A proline in one of the target's helices lay at the heart of this site, surrounded in the starting complex by a tryptophan, a phenylalanine, an isoleucine and a methionine from the binder. The target was a TfoX N-terminal domain-containing protein from Bacteriovoracales, and the binder was a 65-residue minibinder with three helices. All structures and outcomes here were predicted, not measured, and real binding may differ.

Target sequence: MSELYEFVKKRTANFSDTSYRKLYGLNSIYLGNLPFIVISSNEQIVVKVDDFETRKVILKVPHVIEWVLDDKLMENWLLLPDTFNKKKNKLSPVLEMAYKSFLHPKKEKKVKKKKSKTRGKTIKQEVVVSDEKSPSILRRFITFVSR

Starting binder: SPLSEKEKEEIIRIVAEAARRSLKKGISGEEVWRIFSELAQDIKDPSFYKRIMEAVFLEIMRADD

The predicted pose of the binder on its target:
């Protein structure tokens, strides 16, 4: 059947807990029991992106649109243009970003920790914490570019 | 000391430029993504890490291939 399906299976083989099933009568890839990718009847890659912020970023890619199946908007599913079918150089970053969204579905806004009543000992510790402010971060990226 | 928003925006701009230049030299989008992910993995602020990788992602998607 689909060279595209085999191509996409190859690009997702290292993702955790993949399996291959039909969804809506279409070839699909699952992560565990949750659908992740569908190959549309028009031979386009459709990817589920549950994280709102990640979905917004992927939607900035030209010609990526929300998936409509049988006149129904399929919530959180993004249809990729067929230019992605042959170019792993752009496809892999999209699939990786969607996969990370799948692993970390919804971040709470801020973790609120209620300290229970323990007012324990006051322990004075000297902790040296590396600062993220960094010529070293910039140097890494700049060095790579100068290649 | 934590980075200011202005400093973070400047770093993001520089990282995006680095990604763009790498792509112009013919490094594949897949490889740019992998390498820049590794370069950024030590960043402790999840929001800042995400903003950096989104900028890299968008440069990869804008590149002509």
């Amino acid at each position: 059947m689909s060279e595209l399906y085999e191509f996409v299976k190859k690009r997702t083989a290292n993702f955790s807990d993949t399996s291959y099933r039909k969804l809506y009568g279409l070839n699909s890839i699952y992560l565990g029991n949750l659908p992740f990718i569908v190959i549309s009847s028009n031979e386009q890659i459709v990817v589920k992106v549950d994280d709102f912020e990640t979905r917004k970023v992927i939607l900035k890619v030209p010609h990526v649109i929300e998936w409509v199946l049988d006149d129904k908007l399929m919530e959180n599913w993004l249809l990729l243009p067929d230019t992605f079918n042959k170019k792993k150089n752009k496809l892999s970053p999209v699939l990786e970003m969607a996969y990370k969204s799948f692993l970390h579905p919804k971040k709470e806004k801020k973790v609120k920790k209620k300290k229970s009543k323990t007012r324990g000992k006051t322990i004075k510790q000297e902790v040296v914490v590396s600062d993220e402010k960094s010529p070293s971060i910039l140097r890494r990226f700049i060095t790579f570019v100068s290649r | 000391s934590p980075l200011s928003e202005k400093e973070k925006e400047e770093i993001i701009r520089i990282v995006a430029e680095a990604a763009r230049r790498s792509l112009k030299k013919g490094i594949s989008g897949e490889e740019v993504w992998r390498i820049f992910s590794e370069l950024a993995q030590d960043i402790k602020d999840p929001s800042f890490y995400k903003r950096i990788m989104e900028a890299v992602f968008l440069e990869i998607m804008r590149a002509d291939d």

Each variant introduced one or two swaps into the template, meaning the best design up to that point.

## Variant 1: L39->E

L39, in binder helix 2, rested against target F141. Introduced into the template, L39->E produced no net change in predicted binding and was set aside. The glutamate still touched F141 and added a salt bridge to target R140, which may have offset the loss of hydrophobic surface.

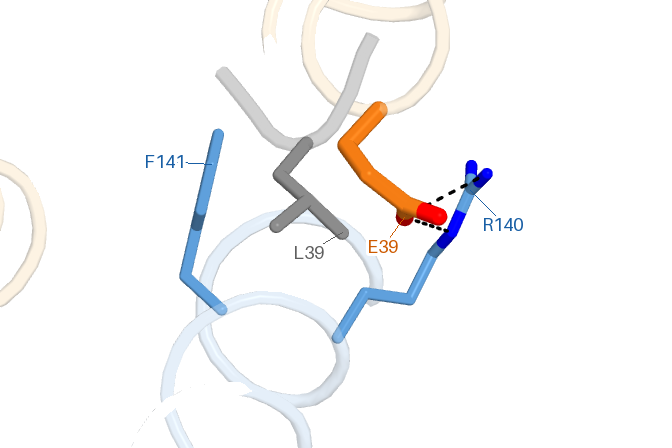
L39->E beside target R140 and F141, with the old side chain gray, the new one orange and target residues blue. These views use one predicted model apiece and draw its polar contacts as dashes; some don't hold up in repeat predictions, and the text doesn't count them.

## Variant 2: I14->L and S28->G

I14, in binder helix 1, touched target L138, while loop residue S28 touched target N89. With I14->L and S28->G, the modelled association seemed to improve greatly, and this variant became the template.

The binder shifted, leaving L14 just grazing target I142 and G28 grazing N89, while binder E30 gained a backbone hydrogen bond to N89. Glycine's flexibility may have helped the neighbouring helix settle, but neither swap was tested alone.

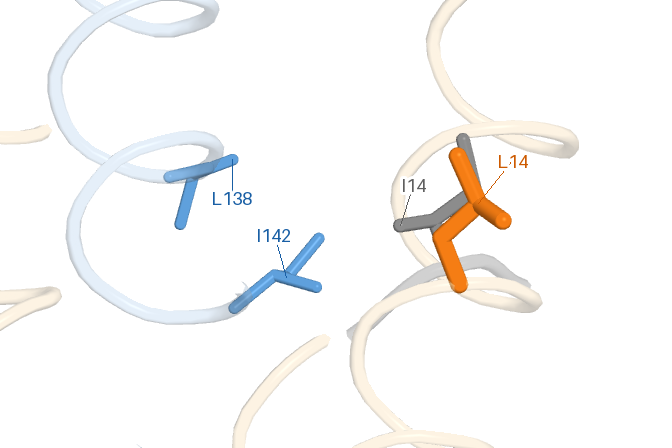
I14->L beside target L138 and I142.

## Variant 3: S22->A

S22, in binder helix 1, had no consistent target contact. The S22->A variant's predicted grip was no tighter or looser than before, so the template stayed. Alanine only brushed target F144, suggesting that neither small side chain contributed much.

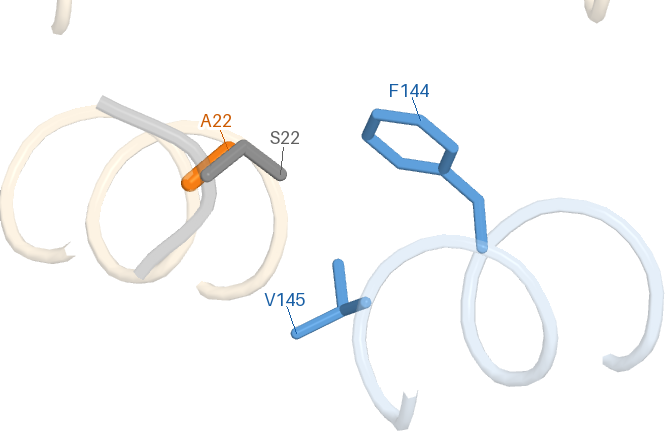
S22->A near target F144 and V145.

## Variant 4: F36->I and M61->L

F36, in binder helix 2, touched target F141. M61, in helix 3, nestled among target V61, F84, K90, P93 and V94. Under F36->I and M61->L, predicted affinity went down sharply, and both were discarded.

I36 still reached F141, but L61 lost P93 and V94 as the binder moved. Leucine branches and is shorter than methionine, so it may have fitted the pocket poorly, although F36->I could share the blame.

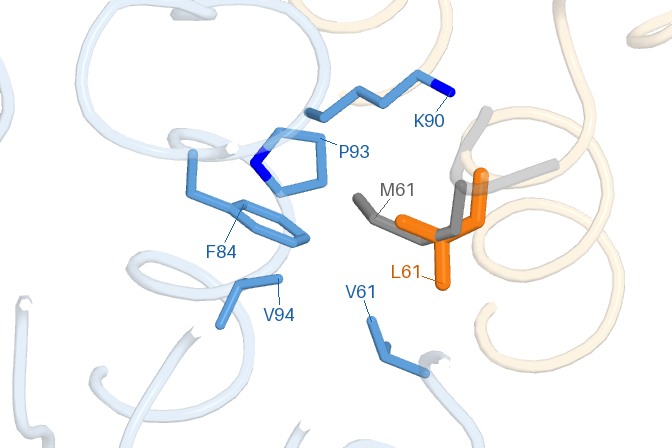
M61->L among target V61, F84, K90, P93 and V94.

## Variant 5: L39->E

In the updated template, binder L39 still leaned on target F141. When L39->E was introduced, computed binding held steady, and leucine stayed. E39 touched target R140 and F141 and formed a salt bridge with the arginine. Such bridges often yield little because both charges must shed some water.

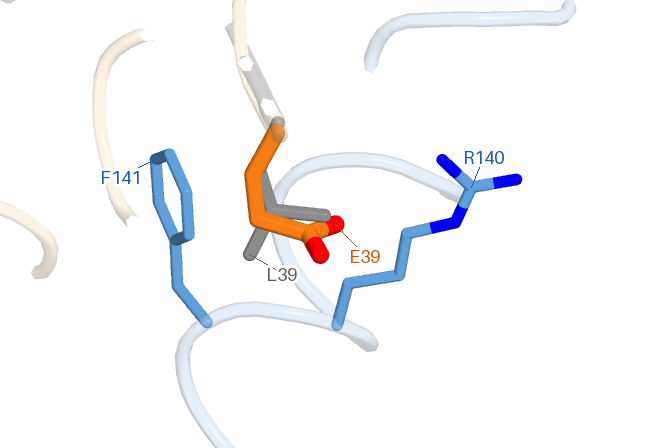
L39->E with target R140 and F141.

## Variant 6: G29->L

G29, at the start of binder helix 2, made a backbone hydrogen bond to target N89. Judging by the prediction, G29->L probably impaired binding severely, and it was dropped.

Leucine touched target N89 and K90, but the binder shifted. Its residues 29 and 30 lost their backbone hydrogen bonds to N89, and its I60 left target P93. The added bulk likely prevented the close backbone approach that glycine allowed.

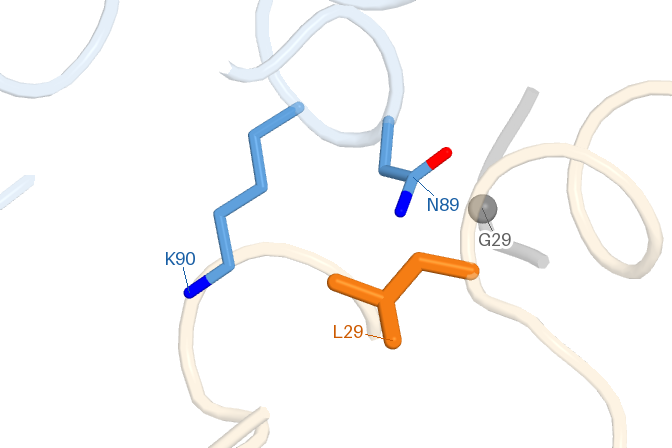
G29->L beside target N89 and K90.

## Variant 7: F48->I

F48, in binder helix 3, made no lasting contact with the target. Placed in the template, F48->I produced no net change in expected binding and was not kept. Contacts along binder helix 1 rearranged, but isoleucine also stayed clear of the target, which probably explained the tolerance.

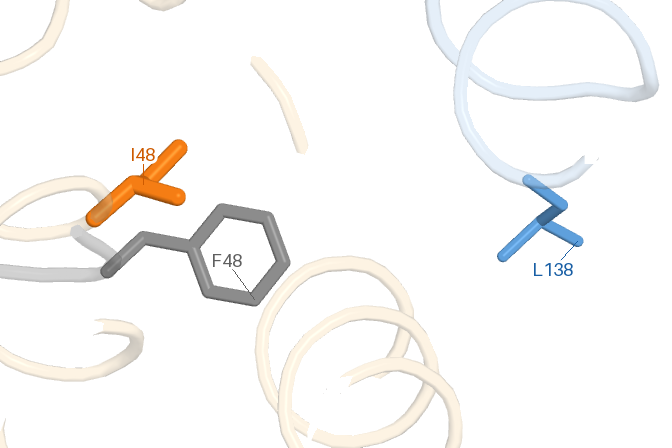
F48->I shown with target L138.

## Variant 8: I60->F

I60, in binder helix 3, lay against target P93. With I60->F, the modelled association seemed to deteriorate badly, and isoleucine remained. The binder could not be placed reliably, so there were no new contacts to interpret. Crowding by the larger ring was one possible cause.

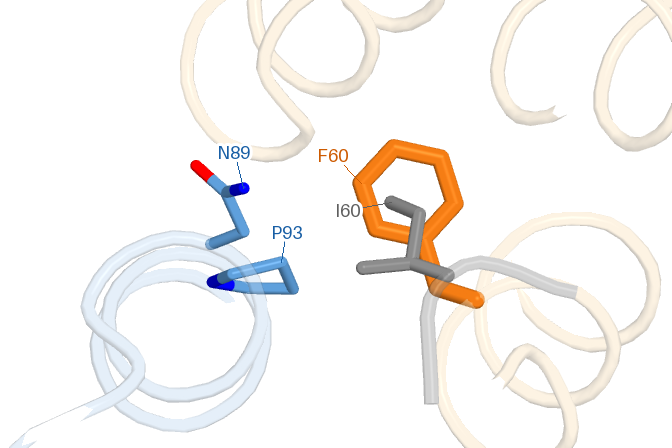
I60->F shown with target N89 and P93.

## Variant 9: E30->R and F36->G

E30, in binder helix 2, formed a salt bridge with target R11 and hydrogen bonds with target N89 and S92. Binder F36 touched target F141. With E30->R and F36->G, the variant's predicted grip was far looser than before, and it was rejected.

R30 brought positive charge close to target R11 and K88, while G36 scarcely reached F141. Charge repulsion and the missing aromatic ring were both plausible causes, and their effects could not be separated.

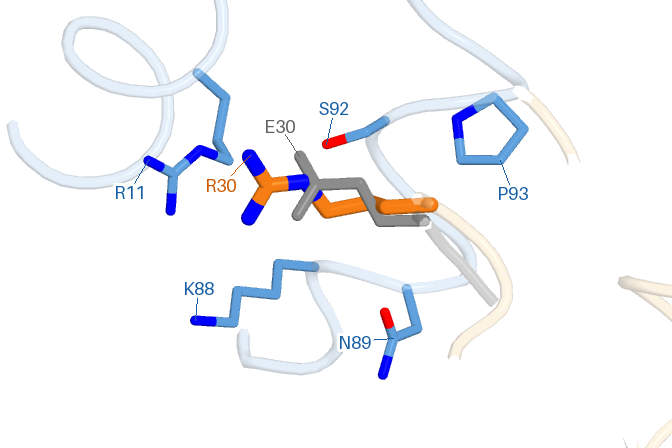
E30->R among target R11, K88, N89 and S92.

## Variant 10: K25->S and D42->M

K25, in binder helix 1, hydrogen-bonded to the backbone of target R147, while binder loop residue D42 had no regular partner. Under K25->S and D42->M, computed affinity held steady, and neither was retained. Neither new residue engaged the target. The binder shifted and its F36 left target F141, so the contacts did not readily explain the even result.

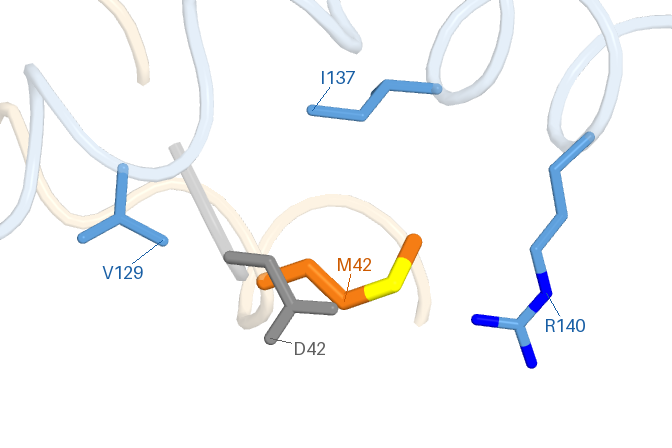
D42->M shown with target V129, I137 and R140.

## Variant 11: K25->Q and D42->E

The template still had K25 bonded to target R147 and D42 unengaged. When K25->Q and D42->E were introduced, predicted binding stayed level, and the template was unchanged. Q25 lost the hydrogen bond and binder F36 slipped off target F141, but the longer E42 formed a salt bridge with target R140. These changes may have cancelled, or each may have mattered little.

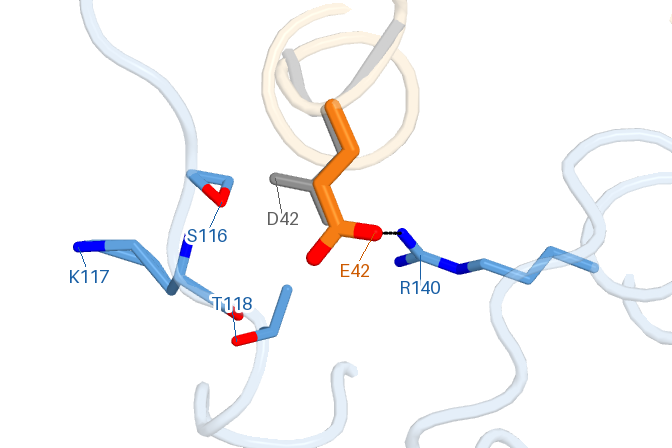
D42->E near target S116, K117, T118 and R140, with the old binder overlaid on the new pose.

## Variant 12: K50->F

K50, in binder helix 3, formed a salt bridge with target D51. As modelled, K50->F probably improved binding, and this variant became the template.

The ring settled against target E53, T54 and V57. In the adjusted pose, binder E54 gained a salt bridge to target K60, while binder L58 left target V57. Covering this helical surface, including its nonpolar valine, was likely worth more than a flexible lysine's charge pair.

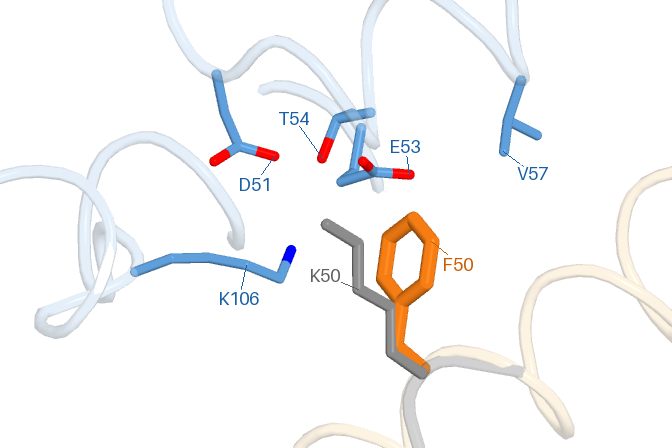
K50->F beside target D51, E53, T54 and V57.

## Variant 13: D42->E and S47->D

Binder D42 now grazed target R140, and S47, in binder helix 3, had no stable contact. Added to the template, D42->E and S47->D produced no net change in predicted binding and were left out.

E42 touched target I137 and formed a salt bridge with R140, while D47 found no partner. Binder L39 lost its hold on R140, so one interaction may simply have replaced another.

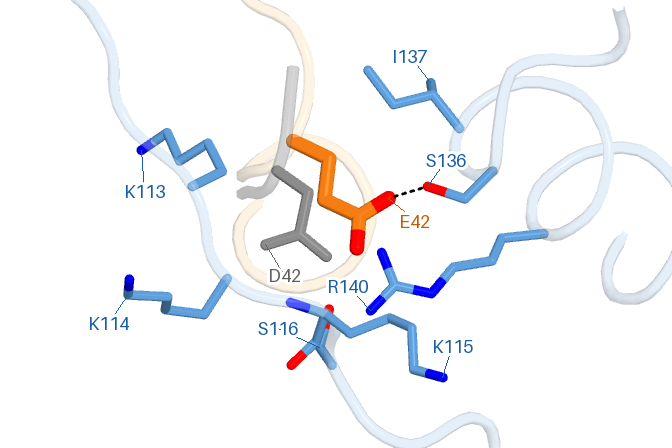
D42->E near target S136, I137, R140 and the stretch from K113 to S116.

## Variant 14: L39->E and P46->G

Binder L39 now lay across target R140, F141 and F144, with a backbone hydrogen bond to R140. P46, in binder helix 3, had no persistent contact. With L39->E and P46->G, the computed association seemed to hold, and neither was adopted.

E39 kept only F141, and G46 remained unengaged. A new contact between binder I43 and target I137 may have compensated.

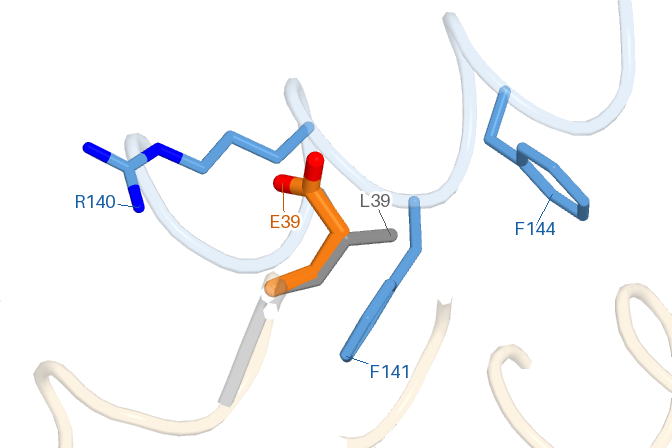
L39->E beside target R140, F141 and F144.

## Variant 15: L39->E

Here binder L39, with the same contacts to target R140, F141 and F144, was swapped alone. The L39->E variant's predicted grip was neither tighter nor looser, so leucine stayed. Glutamate kept both phenylalanines but lost R140, while binder I43 reached target L138. Position 39 thus appeared to tolerate glutamate with or without a salt bridge.

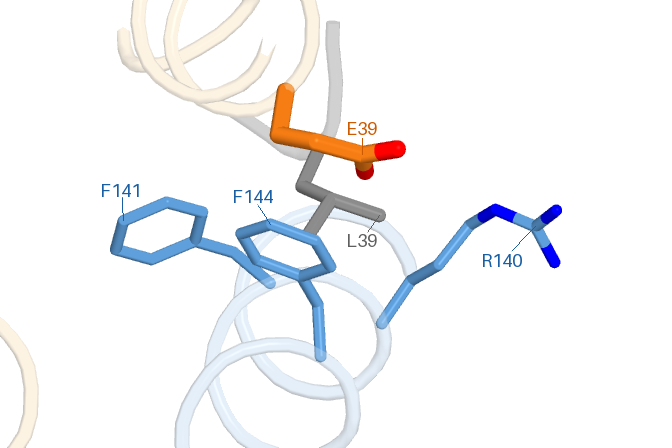
L39->E with target R140, F141 and F144.

## Variant 16: E30->L and F57->W

Binder E30 paired with the charges of target R11 and K88 and hydrogen-bonded to target N89 and S92. F57, in binder helix 3, sat among target V57, I58, V61, P93, V94 and M97. Under E30->L and F57->W, expected affinity went down steeply, and both were discarded.

No dependable arrangement of the complex emerged. Leucine cannot form salt bridges, and tryptophan may have overfilled the pocket, but either swap could have been responsible.

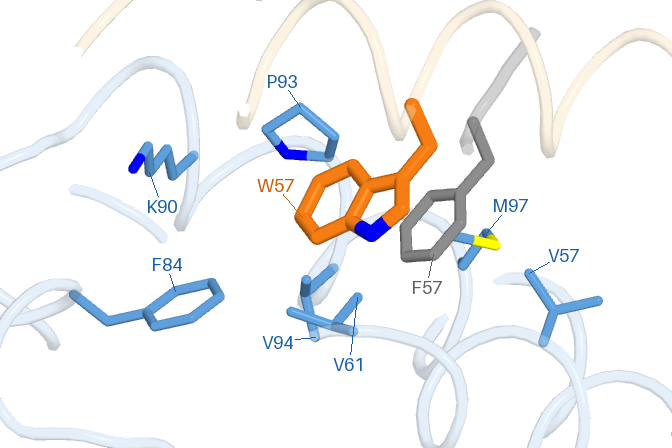
F57->W shown with target V57, V61, F84, K90, P93, V94 and M97.

## Variant 17: M61->F

Binder M61 occupied the pocket lined by target V61, F84, K90, P93 and V94. When M61->F was introduced into the template, predicted binding declined, and methionine stayed.

F61 lost P93 and the backbone hydrogen bond to K90. Binder I60 gained a backbone bond to that lysine, but binder A63 lost its own, and binder D65 parted from target K87. The rigid ring probably adapted to the pocket less well than flexible methionine.

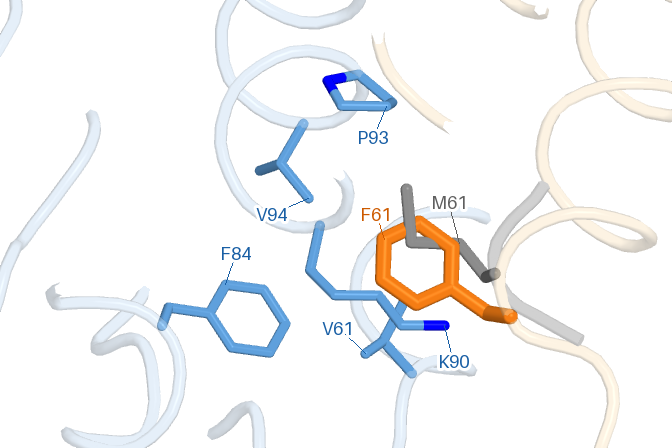
M61->F among target V61, F84, K90, P93 and V94.

## What the predictions favored

The best design was variant 12, which carried I14->L, S28->G and K50->F and was predicted to bind far better than the start.

Final binder: SPLSEKEKEEIIRLVAEAARRSLKKGIGGEEVWRIFSELAQDIKDPSFYFRIMEAVFLEIMRADD

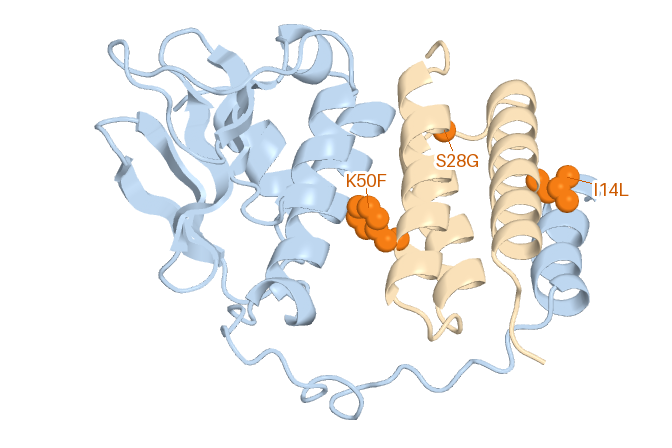
The final complex, with the target pale blue, the binder pale orange and side chains that differ from the start as orange spheres.

The predictions favored a closely fitted hydrophobic core around target P93, built from binder W33, F57, I60 and M61, although W33 was never varied. Phenylalanine was unfavorable at 60 and 61, and paired swaps that included leucine at 61 or tryptophan at 57 also fared poorly. At binder position 50, phenylalanine was preferred to lysine.

Near target N89, they favored glycine at binder position 29 and a glutamate at 30 facing target R11 and K88. Bulk at 29 was a change to avoid, and so, probably, was removing the negative charge at 30. Glycine at 28 and leucine at 14 were supported only as a pair.

Target F141 and F144 were covered by binder V15, I35, F36 and L39. Both variants that replaced F36 did far worse, though each carried a second swap, so keeping that ring was the cautious choice. Binder positions 22, 25, 39, 42, 46, 47 and 48 tolerated the swaps tried, and variants with an extra salt bridge to target R140 brought no predicted gain.